# Mutating a minibinder against beta-hydroxyacyl-ACP dehydratase

The target is beta-hydroxyacyl-ACP dehydratase from a Deltaproteobacteria bacterium.

Target sequence: MSPESQPQEMPLPHRYPFILLDRVLSIDPGYTAVAEKLVSRTDPFVDADGVLPPMLLVEMMAQAAGLAAARADERDAPATLAKVDRFRCRPPLVVGDRIRVRAQVVRRFGSSVIVRASLRVDERLRAAAELVLHFAQLVRG

Starting binder sequence: MPKKKKYYMEADSEEVEKKSGEKVLVTFARVFDDKTDKLIGYEVLLVMKDGRRLRPDFDKNPPFKTFKDAVDFIREQ

The two are predicted to dock like this:
Amino acid sequence: MSPESQPQEMPLPHRYPFILLDRVLSIDPGYTAVAEKLVSRTDPFVDADGVLPPMLLVEMMAQAAGLAAARADERDAPATLAKVDRFRCRPPLVVGDRIRVRAQVVRRFGSSVIVRASLRVDERLRAAAELVLHFAQLVRG
Amino acid sequence: MPKKKKYYMEADSEEVEKKSGEKVLVTFARVFDDKTDKLIGYEVLLVMKDGRRLRPDFDKNPPFKTFKDAVDFIREQ
């Protein structure tokens, strides 16, 4: 993993900065990642009532999943989100919440990686899903 | 969606073919009242084309009353 923030081409909302996660707490490349976000009033995604839209939970899980799925020797970091399965959540998440996202690779076949993701606030599970990421064969450099 | 109402969501991705013939992957959520477990409606959480997020033109705000309404909304994009 070269410069950690180098890839801005994550599958995120158009014109949105890619970075939803404030800190990466751990990565075992190709296997797991743990990251966190403190929901802030200054976040551009938070609505007037201080609520984080549920769509962004999916995006945070996808970003963590990308961190987990990328092997140490894989070149291009951006994985595209190919599928969301059994996403479930209990909103709202609001300003002040410290979100912890965990991602674990479950299986890998070809260029596809199945990742289990969970998202907690105060150790309570607030969202979970299985995600399928696809690593495109983009660069021969 | 009423911010003070307690609810939860369950969602999966499905392929939808738009009227243009374009195929997109859409994550549809069912929205449930947290206390009664009754279905409140449907939301579109994410629309993807070739791994890129597409921004729907939201004339209508979720939740949609029926799944067909949510699918039709995407088909008309």
């Amino acid at each position: 993993m070269s410069p950690e923030s180098q890839p801005q081409e994550m599958p995120l909302p158009h014109r949105y900065p890619f970075i939803l996660l404030d800190r990466v707490l751990s990565i075992d490349p190709g296997y797991t990642a743990v990251a966190e976000k403190l929901v802030s009033r200054t976040d551009p995604f938070v609505d007037a009532d201080g609520v984080l839209p549920p769509m962004l939970l999916v995006e945070m899980m996808a970003q963590a999943a990308g961190l987990a799925a990328a092997r140490a020797d894989e070149r291009d970091a951006p994985a595209t989100l190919a599928k969301v399965d059994r996403f479930r959540c209990r909103p709202p998440l609001v300003v002040g919440d410290r979100i912890r996202v965990r991602a674990q690779v479950v299986r890998r076949f070809g260029s596809s990686v199945i990742v289990r993701a969970s998202l907690r606030v105060d150790e309570r599970l607030r969202a979970a899903a299985e995600l399928v990421l696809h690593f495109a064969q983009l660069v021969r450099g | 969606m009423p911010k003070k109402k307690k609810y939860y969501m369950e969602a999966d991705s499905e392929e939808v073919e738009k009227k243009s013939g374009e195929k997109v992957l859409v994550t549809f959520a069912r929205v449930f009242d947290d206390k009664t477990d009754k279905l409140i409606g449907y939301e579109v959480l994410l629309v993807m084309k070739d791994g890129r997020r597409l921004r729907p033109d939201f004339d209508k705000n979720p939740p949609f009353k029926t799944f067909k309404d949510a699918v039709d909304f995407i088909r008309e994009q």

Every structure and binding outcome here is predicted by computation, and none is measured.

## The binder's sheet and loops

The first variant makes Asp37Gly, Val44Leu, Arg53Glu and Asp57Met in the starting binder, and predicted affinity falls. Binder Arg53, on strand 4, lies against target Leu12 and forms a salt bridge with target Glu59, whereas glutamate puts two negative charges side by side. The other mutated positions make no lasting target contact, so repulsion is the likeliest cause, though it is not isolated here. The starting design remains the template, the best design so far, from which each new variant is made.

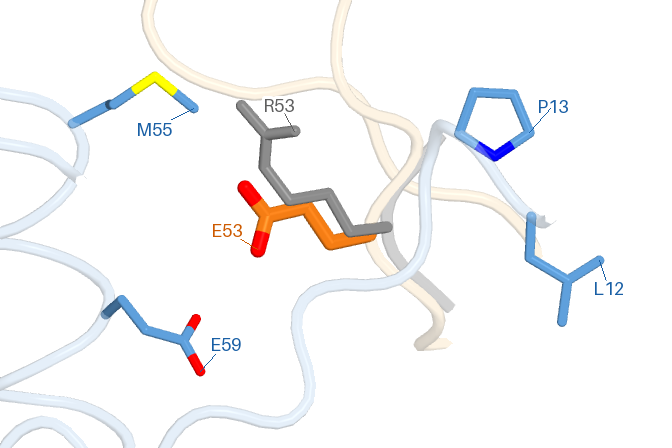
Arg53Glu near target Leu12 and Glu59, with the old side chain gray, the new one orange and target residues blue. The close-ups each come from a single predicted structure, whose polar contacts are dashed; the discussion ignores those that don't recur across predictions.

With Leu25Ala, Thr27Ser, Gly51Ala and Arg55His, predicted affinity falls sharply. On the template's strand 2, Leu25 grazes target Ala82 and Lys83, and Thr27 rests on target Val84. Binder Gly51 brushes target Thr80 and Leu81, while binder Arg55 has no steady partner. The variant cannot be placed reliably on the target. Trimming strand 2 may remove useful packing, but the four effects cannot be separated.

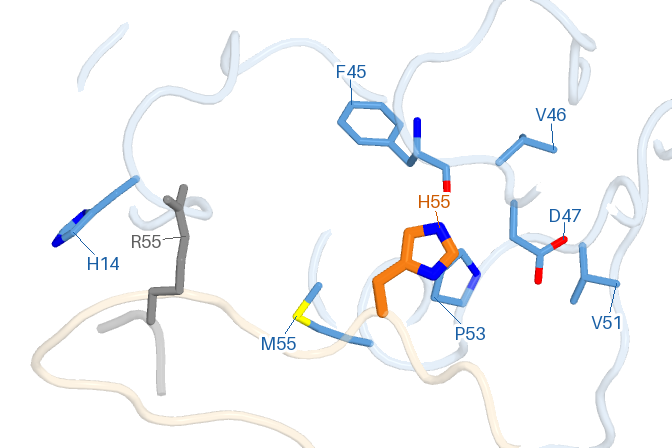
Arg55His laid onto the template's pose, with target Phe45, Asp47, Pro53 and Met55.

## Strand 1 and the target's strand edge

Tyr7Ile, Tyr8Lys, Asp12Tyr and Ser13Glu together bring a large fall in predicted affinity. All lie on binder strand 1, which pairs with a target strand through backbone hydrogen bonds. In the template, Tyr7 meets target Pro91, Tyr8 meets target Arg90, and Asp12 and Ser13 hydrogen-bond to the backbone of target Arg86 and Val84, respectively. No dependable complex emerges. Lysine could repel target Arg90, and glutamate may be too long for the serine's site.

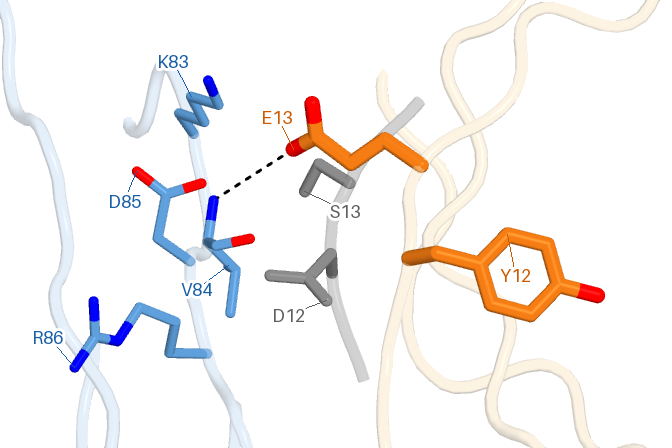
Ser13Glu and Asp12Tyr beside target Lys83, Val84, Asp85 and Arg86.

The next variant combines Met9Gln, Asp12Glu, Leu25Phe and Gly51Pro, and predicted affinity drops steeply. Binder Met9 normally nestles against target Pro54 and Cys89 and shares a backbone hydrogen bond with the latter. Glutamine may be too polar for this patch, and proline could distort binder strand 4. The variant has no clear binding mode in which to check either idea.

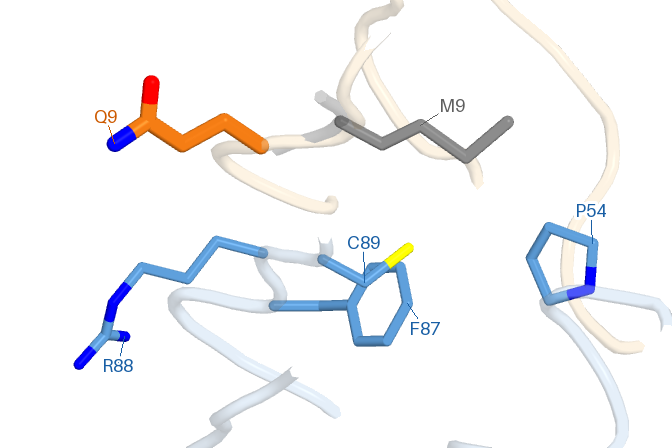
Met9Gln with target Pro54, Phe87, Arg88 and Cys89.

Glu10Tyr alone sends predicted affinity far below the template's. Binder Glu10, on strand 1, only skims target Phe87 and Arg88, yet with tyrosine the binder's placement becomes uncertain. A lost attraction to the arginine is conceivable, but such light contacts do not explain so large an effect.

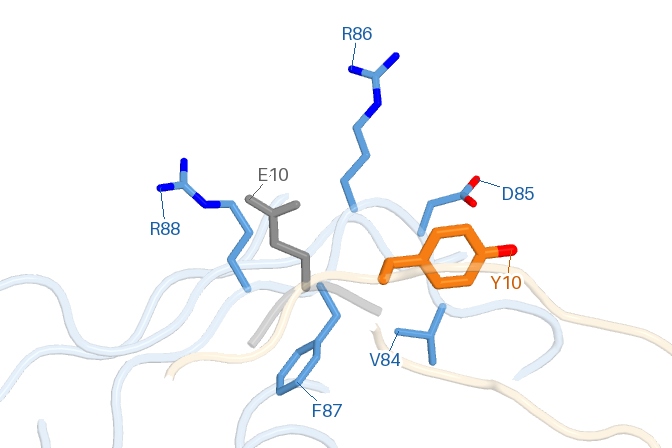
Glu10Tyr alongside the target stretch from Val84 to Arg88.

For Lys3Glu, Ala11Leu, Asp12Tyr and Ser13Phe, the fall in predicted affinity is severe. Binder Lys3 sits in a loop without a steady contact. Binder Ala11 makes backbone hydrogen bonds with target Arg86 and Phe87, as binder Ser13 does with target Val84. The variant has no convincing docked position, plausibly because a run of bulky side chains keeps the two backbones apart.

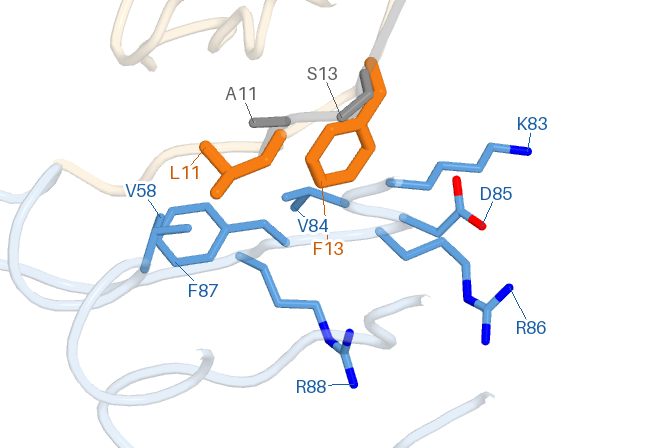
Ser13Phe and Ala11Leu laid onto the template's pose, near target Val58, Val84 and Phe87.

Ala11Gln by itself also lowers predicted affinity greatly. The methyl group of binder Ala11 sits directly against target Phe87, and with glutamine no reliable complex is found. This single mutation suggests that the site has little room for a longer side chain.

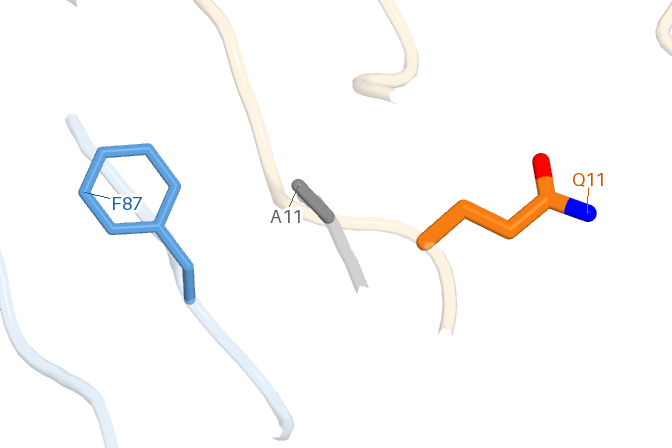
Ala11Gln laid onto the template's pose, beside target Phe87.

With Ala11Gly, Lys38Glu, Ile40Leu and Ile74Val, predicted affinity rises. Binder Gly11 gives up side-chain packing with target Phe87 but keeps a backbone hydrogen bond to it. The binder shifts: its Thr27 moves from target Val84 to Phe87, its Leu25 settles on target Leu81, and its Val47 reaches target Met55. The salt bridge from binder Arg53 to target Glu59 is lost.

Removing the methyl group may let the sheet seat better on this hydrophobic surface. The other mutations, in a loop, strand 3 and the helix, make no steady target contact, but they could contribute indirectly. All four are carried forward in the new template.

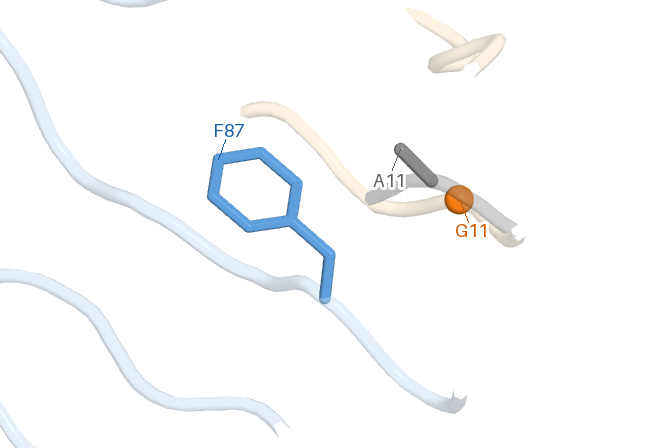
Ala11Gly next to target Phe87.

## The sheet face and its flanks

Arg53Glu, now made alone, lowers predicted affinity. In this template binder Arg53 leans on target Met55. Glutamate instead ends up close to target Glu59, and the binder moves, parting its Thr27 from target Phe87 and its Val47 from target Met55. Since this template has no salt bridge here to lose, the result points toward charge repulsion.

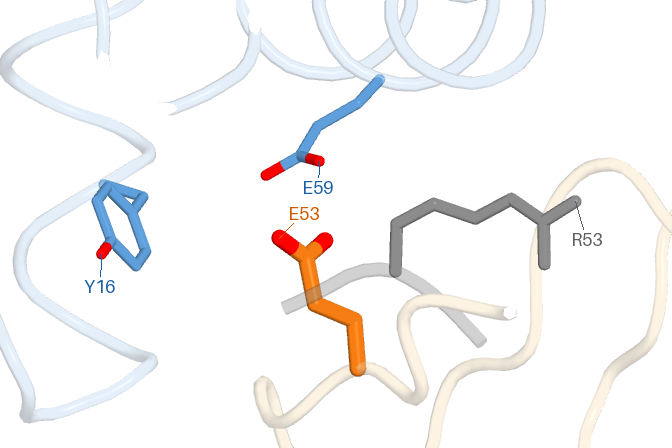
Arg53Glu near target Tyr16 and Glu59, with the template laid onto the variant's pose.

Combining Lys3Gln, Ser13Tyr, Asp34Glu and Val47Tyr makes predicted affinity plunge. In the template, Ser13 hydrogen-bonds to and rests against target Val84, Asp34 forms a salt bridge from a loop to target Arg90, and Val47 on strand 3 touches target Met55. The variant finds no well-defined position. Either new tyrosine could crowd the interface, and the longer acid could alter the salt bridge.

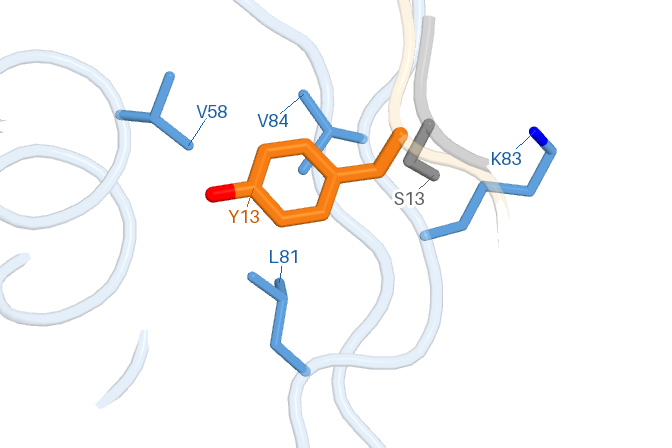
Ser13Tyr laid onto the template's pose, among target Val58, Leu81, Lys83 and Val84.

Glu15Phe leaves predicted affinity about level. Binder Glu15, farther along strand 1, has no steady target partner, and phenylalanine only brushes target Ala82 as the pose shifts. The ring probably buries too little surface to matter. The template keeps its glutamate.

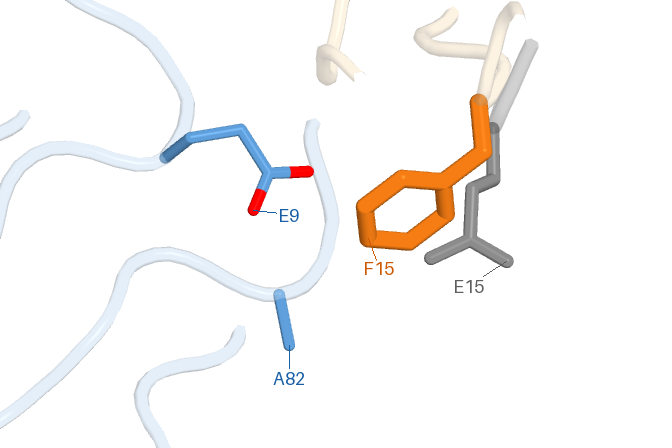
Glu15Phe with target Glu9 and Ala82.

After Arg55Ala, predicted affinity falls. Binder Arg55, in the loop after strand 4, makes only glancing contact with target Met55, and alanine makes none that persists. In the shifted complex binder Met48 gains target Leu81, but binder Leu25, Thr27 and Leu45 come away from target Leu81, Phe87 and Met55, respectively. The arginine may help set the orientation of the sheet, and it is retained.

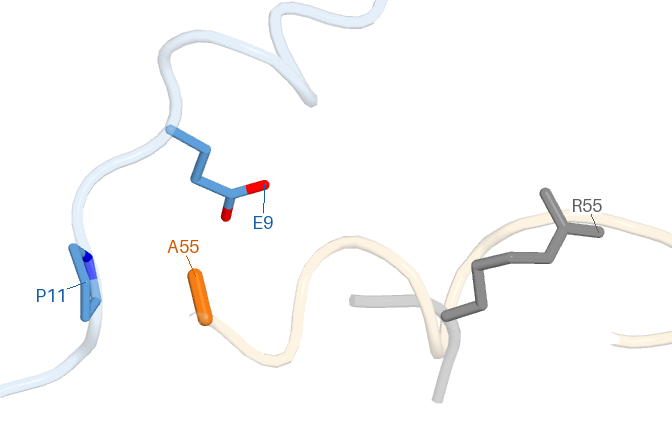
Arg55Ala near target Glu9 and Pro11, with the template laid onto the variant's pose.

Gly11Phe produces a steep fall in predicted affinity. Binder Gly11 holds a backbone hydrogen bond with target Phe87, and the phenylalanine variant yields no trustworthy arrangement. Although the target surface here is hydrophobic, an aromatic ring probably cannot fit while the strands stay paired.

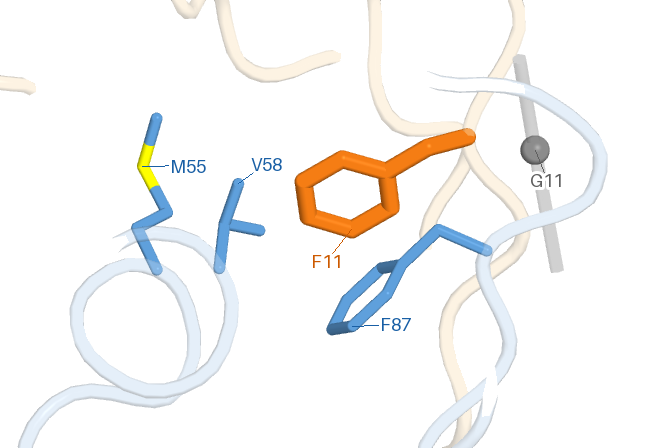
Gly11Phe with target Met55, Val58 and Phe87.

A variant carrying Lys3Tyr, Tyr8Phe, Gly11Ile and Leu46Phe falls far in predicted affinity too. In the template, Tyr8 lies along target Arg90 and Leu46 just reaches target Met55, but the variant's contacts cannot be assigned. Branched isoleucine at binder position 11 is the leading suspect, since leucine, glutamine and phenylalanine there all accompany large losses. The other mutations may share the blame.

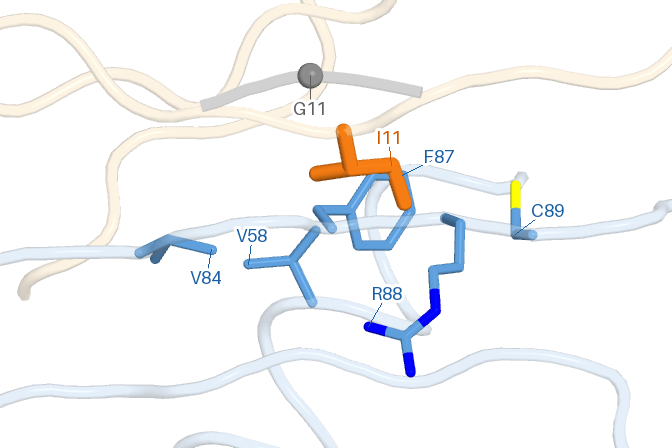
Gly11Ile laid onto the template's pose, near target Val58, Val84 and Phe87.

With Arg53Ala, predicted affinity is essentially unchanged. Alanine touches target Met55 just as arginine does. Set beside the glutamate result, this suggests that binder position 53 can do without a positive charge but is penalized for a negative one. Arg53 stays in the template.

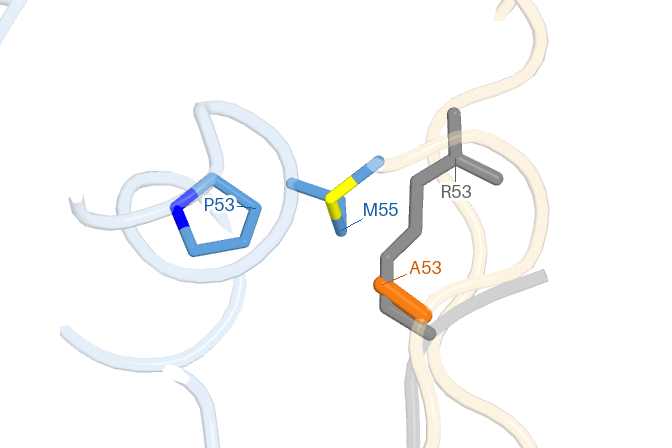
Arg53Ala beside target Pro53 and Met55.

## Strands 3 and 4 and the paired edge

Met48Tyr raises predicted affinity. Neither side chain at this strand 3 position makes a steady target contact, so the effect appears indirect. The binder repositions, bringing its Met9, Thr27 and Ala29 against target Met55. In exchange, binder Thr27 and Leu45 leave target Phe87, and binder Val47 leaves target Met55. Closer enclosure of the target's flexible, nonpolar methionine may account for the gain, although the contacts do not show why tyrosine causes the move. This variant becomes the template.

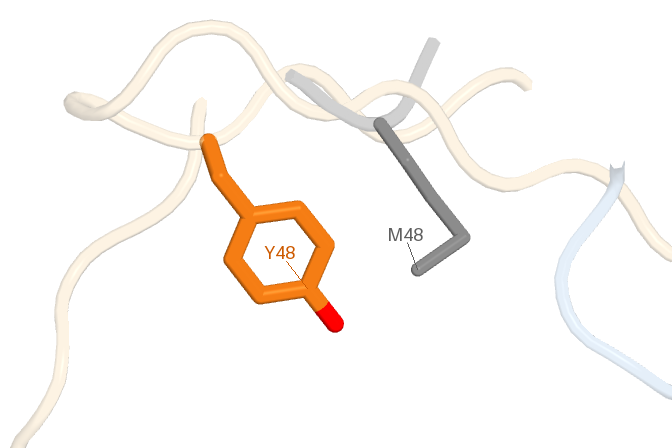
Met48Tyr with the previous binder laid onto the variant's pose and no target residue close enough to draw.

Ser13Trp cuts predicted affinity drastically. Binder Ser13 fits against target Val84 and hydrogen-bonds to its backbone, while the tryptophan variant has no settled place on the target. Added bulk, loss of the serine hydroxyl or both could be responsible. This agrees with the earlier variants carrying glutamate, phenylalanine or tyrosine here, and this time the position is tested alone.

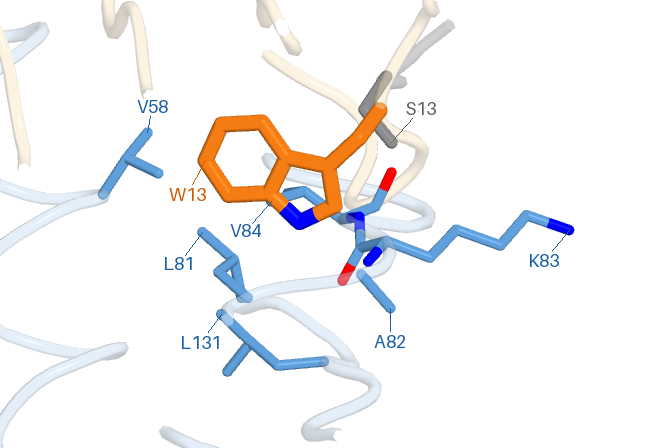
Ser13Trp laid onto the template's pose, with target Val58, Leu81, Val84 and Leu131.

For Arg52Asn, predicted affinity falls a long way. Binder Arg52, on strand 4, lightly touches target His14, and asparagine has no steady partner. As the pose changes, binder Met9 and Thr27 lose target Met55, and binder Leu25 loses target Lys83. Binder Leu45, Leu46 and Tyr48 pick up target Phe87, Val58 and Leu81, respectively. Looser packing around target Met55 may contribute, but the arginine's own slight contact does not explain the size of the loss.

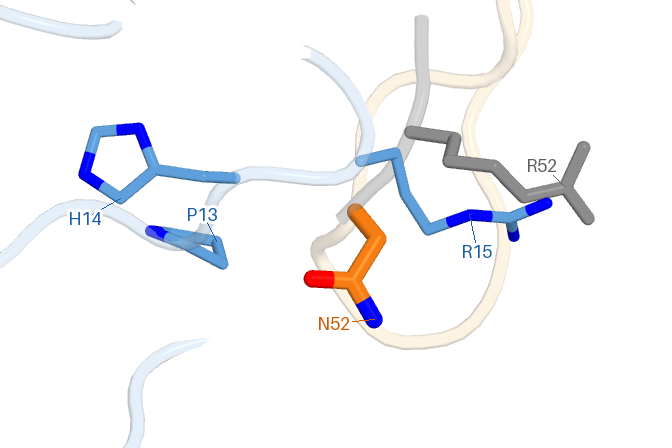
Arg52Asn near target Pro13, His14 and Arg15, with the template laid onto the variant's pose.

Arg53Leu holds predicted affinity roughly steady. In the current template, Arg53 again lies against target Leu12 and Glu59, with a salt bridge to the latter. Leucine preserves the packing without the charge, and binder Arg55 gains contact with target Leu56. The salt bridge therefore seems dispensable, or else is offset by packing. The mutation is not carried forward.

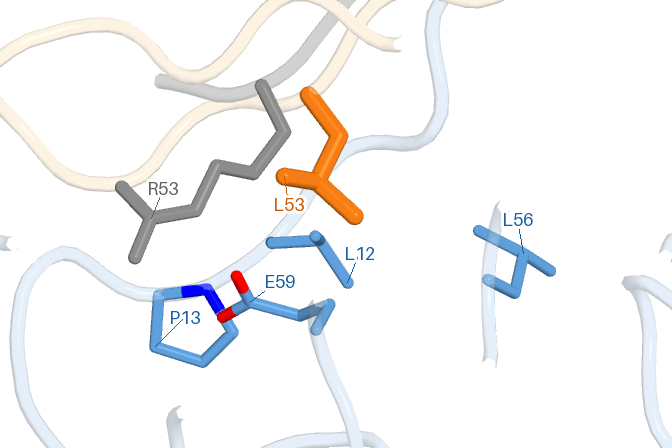
Arg53Leu with target Leu12, Pro13, Leu56 and Glu59.

## The whole interface

The best design overall is the Met48Tyr variant, which also carries Ala11Gly, Lys38Glu, Ile40Leu and Ile74Val. Its predicted affinity is far above that of the starting binder, and its interface is modelled with confidence.

Final binder sequence: MPKKKKYYMEGDSEEVEKKSGEKVLVTFARVFDDKTDELLGYEVLLVYKDGRRLRPDFDKNPPFKTFKDAVDFVREQ

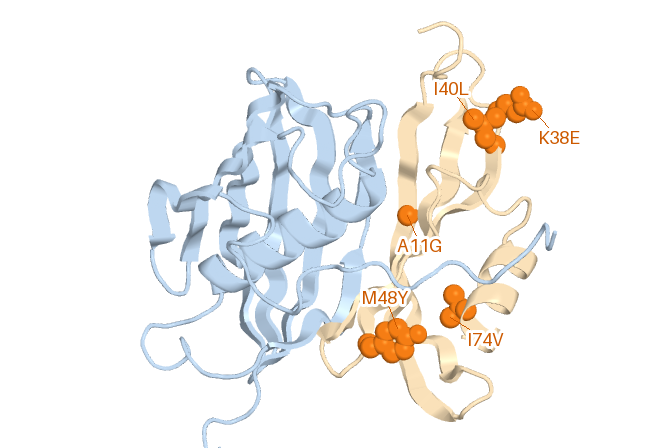
The final complex, with the target pale blue, the binder pale orange and side chains that differ from the start as orange spheres.

The predictions favor a binder whose first strand pairs closely with the target's strand edge. Binder Met9, Gly11 and Ser13 make the backbone hydrogen bonds, reaching target Cys89, Phe87, Arg86 and Val84. Binder position 11 calls for a minimal residue: alanine is accommodated, and glycine appears in the best design, though its benefit is never isolated. Small, polar serine is favored at binder position 13.

Beside this pairing, the favored design covers a hydrophobic patch with modestly sized, mostly nonpolar side chains. Binder Met9, Thr27, Ala29 and Leu45 gather around target Met55, and binder Leu25 covers target Leu81 through Lys83. The binder's aromatic Tyr7 and Tyr8 rest on target Pro91 and Arg90, while its Lys4 and Asp34 form salt bridges with target Asp49 and Arg90. None of these binder positions is mutated alone, so their individual weight is uncertain.

The predictions also favor Tyr48, Glu10, Arg52 and Arg55 in the binder, although each has little or no direct contact when tested. Binder position 53 accepts arginine, alanine or leucine. The changes to avoid are a negative charge at that position, near target Glu59, and long or bulky side chains at binder positions 11 and 13, where the two backbones meet.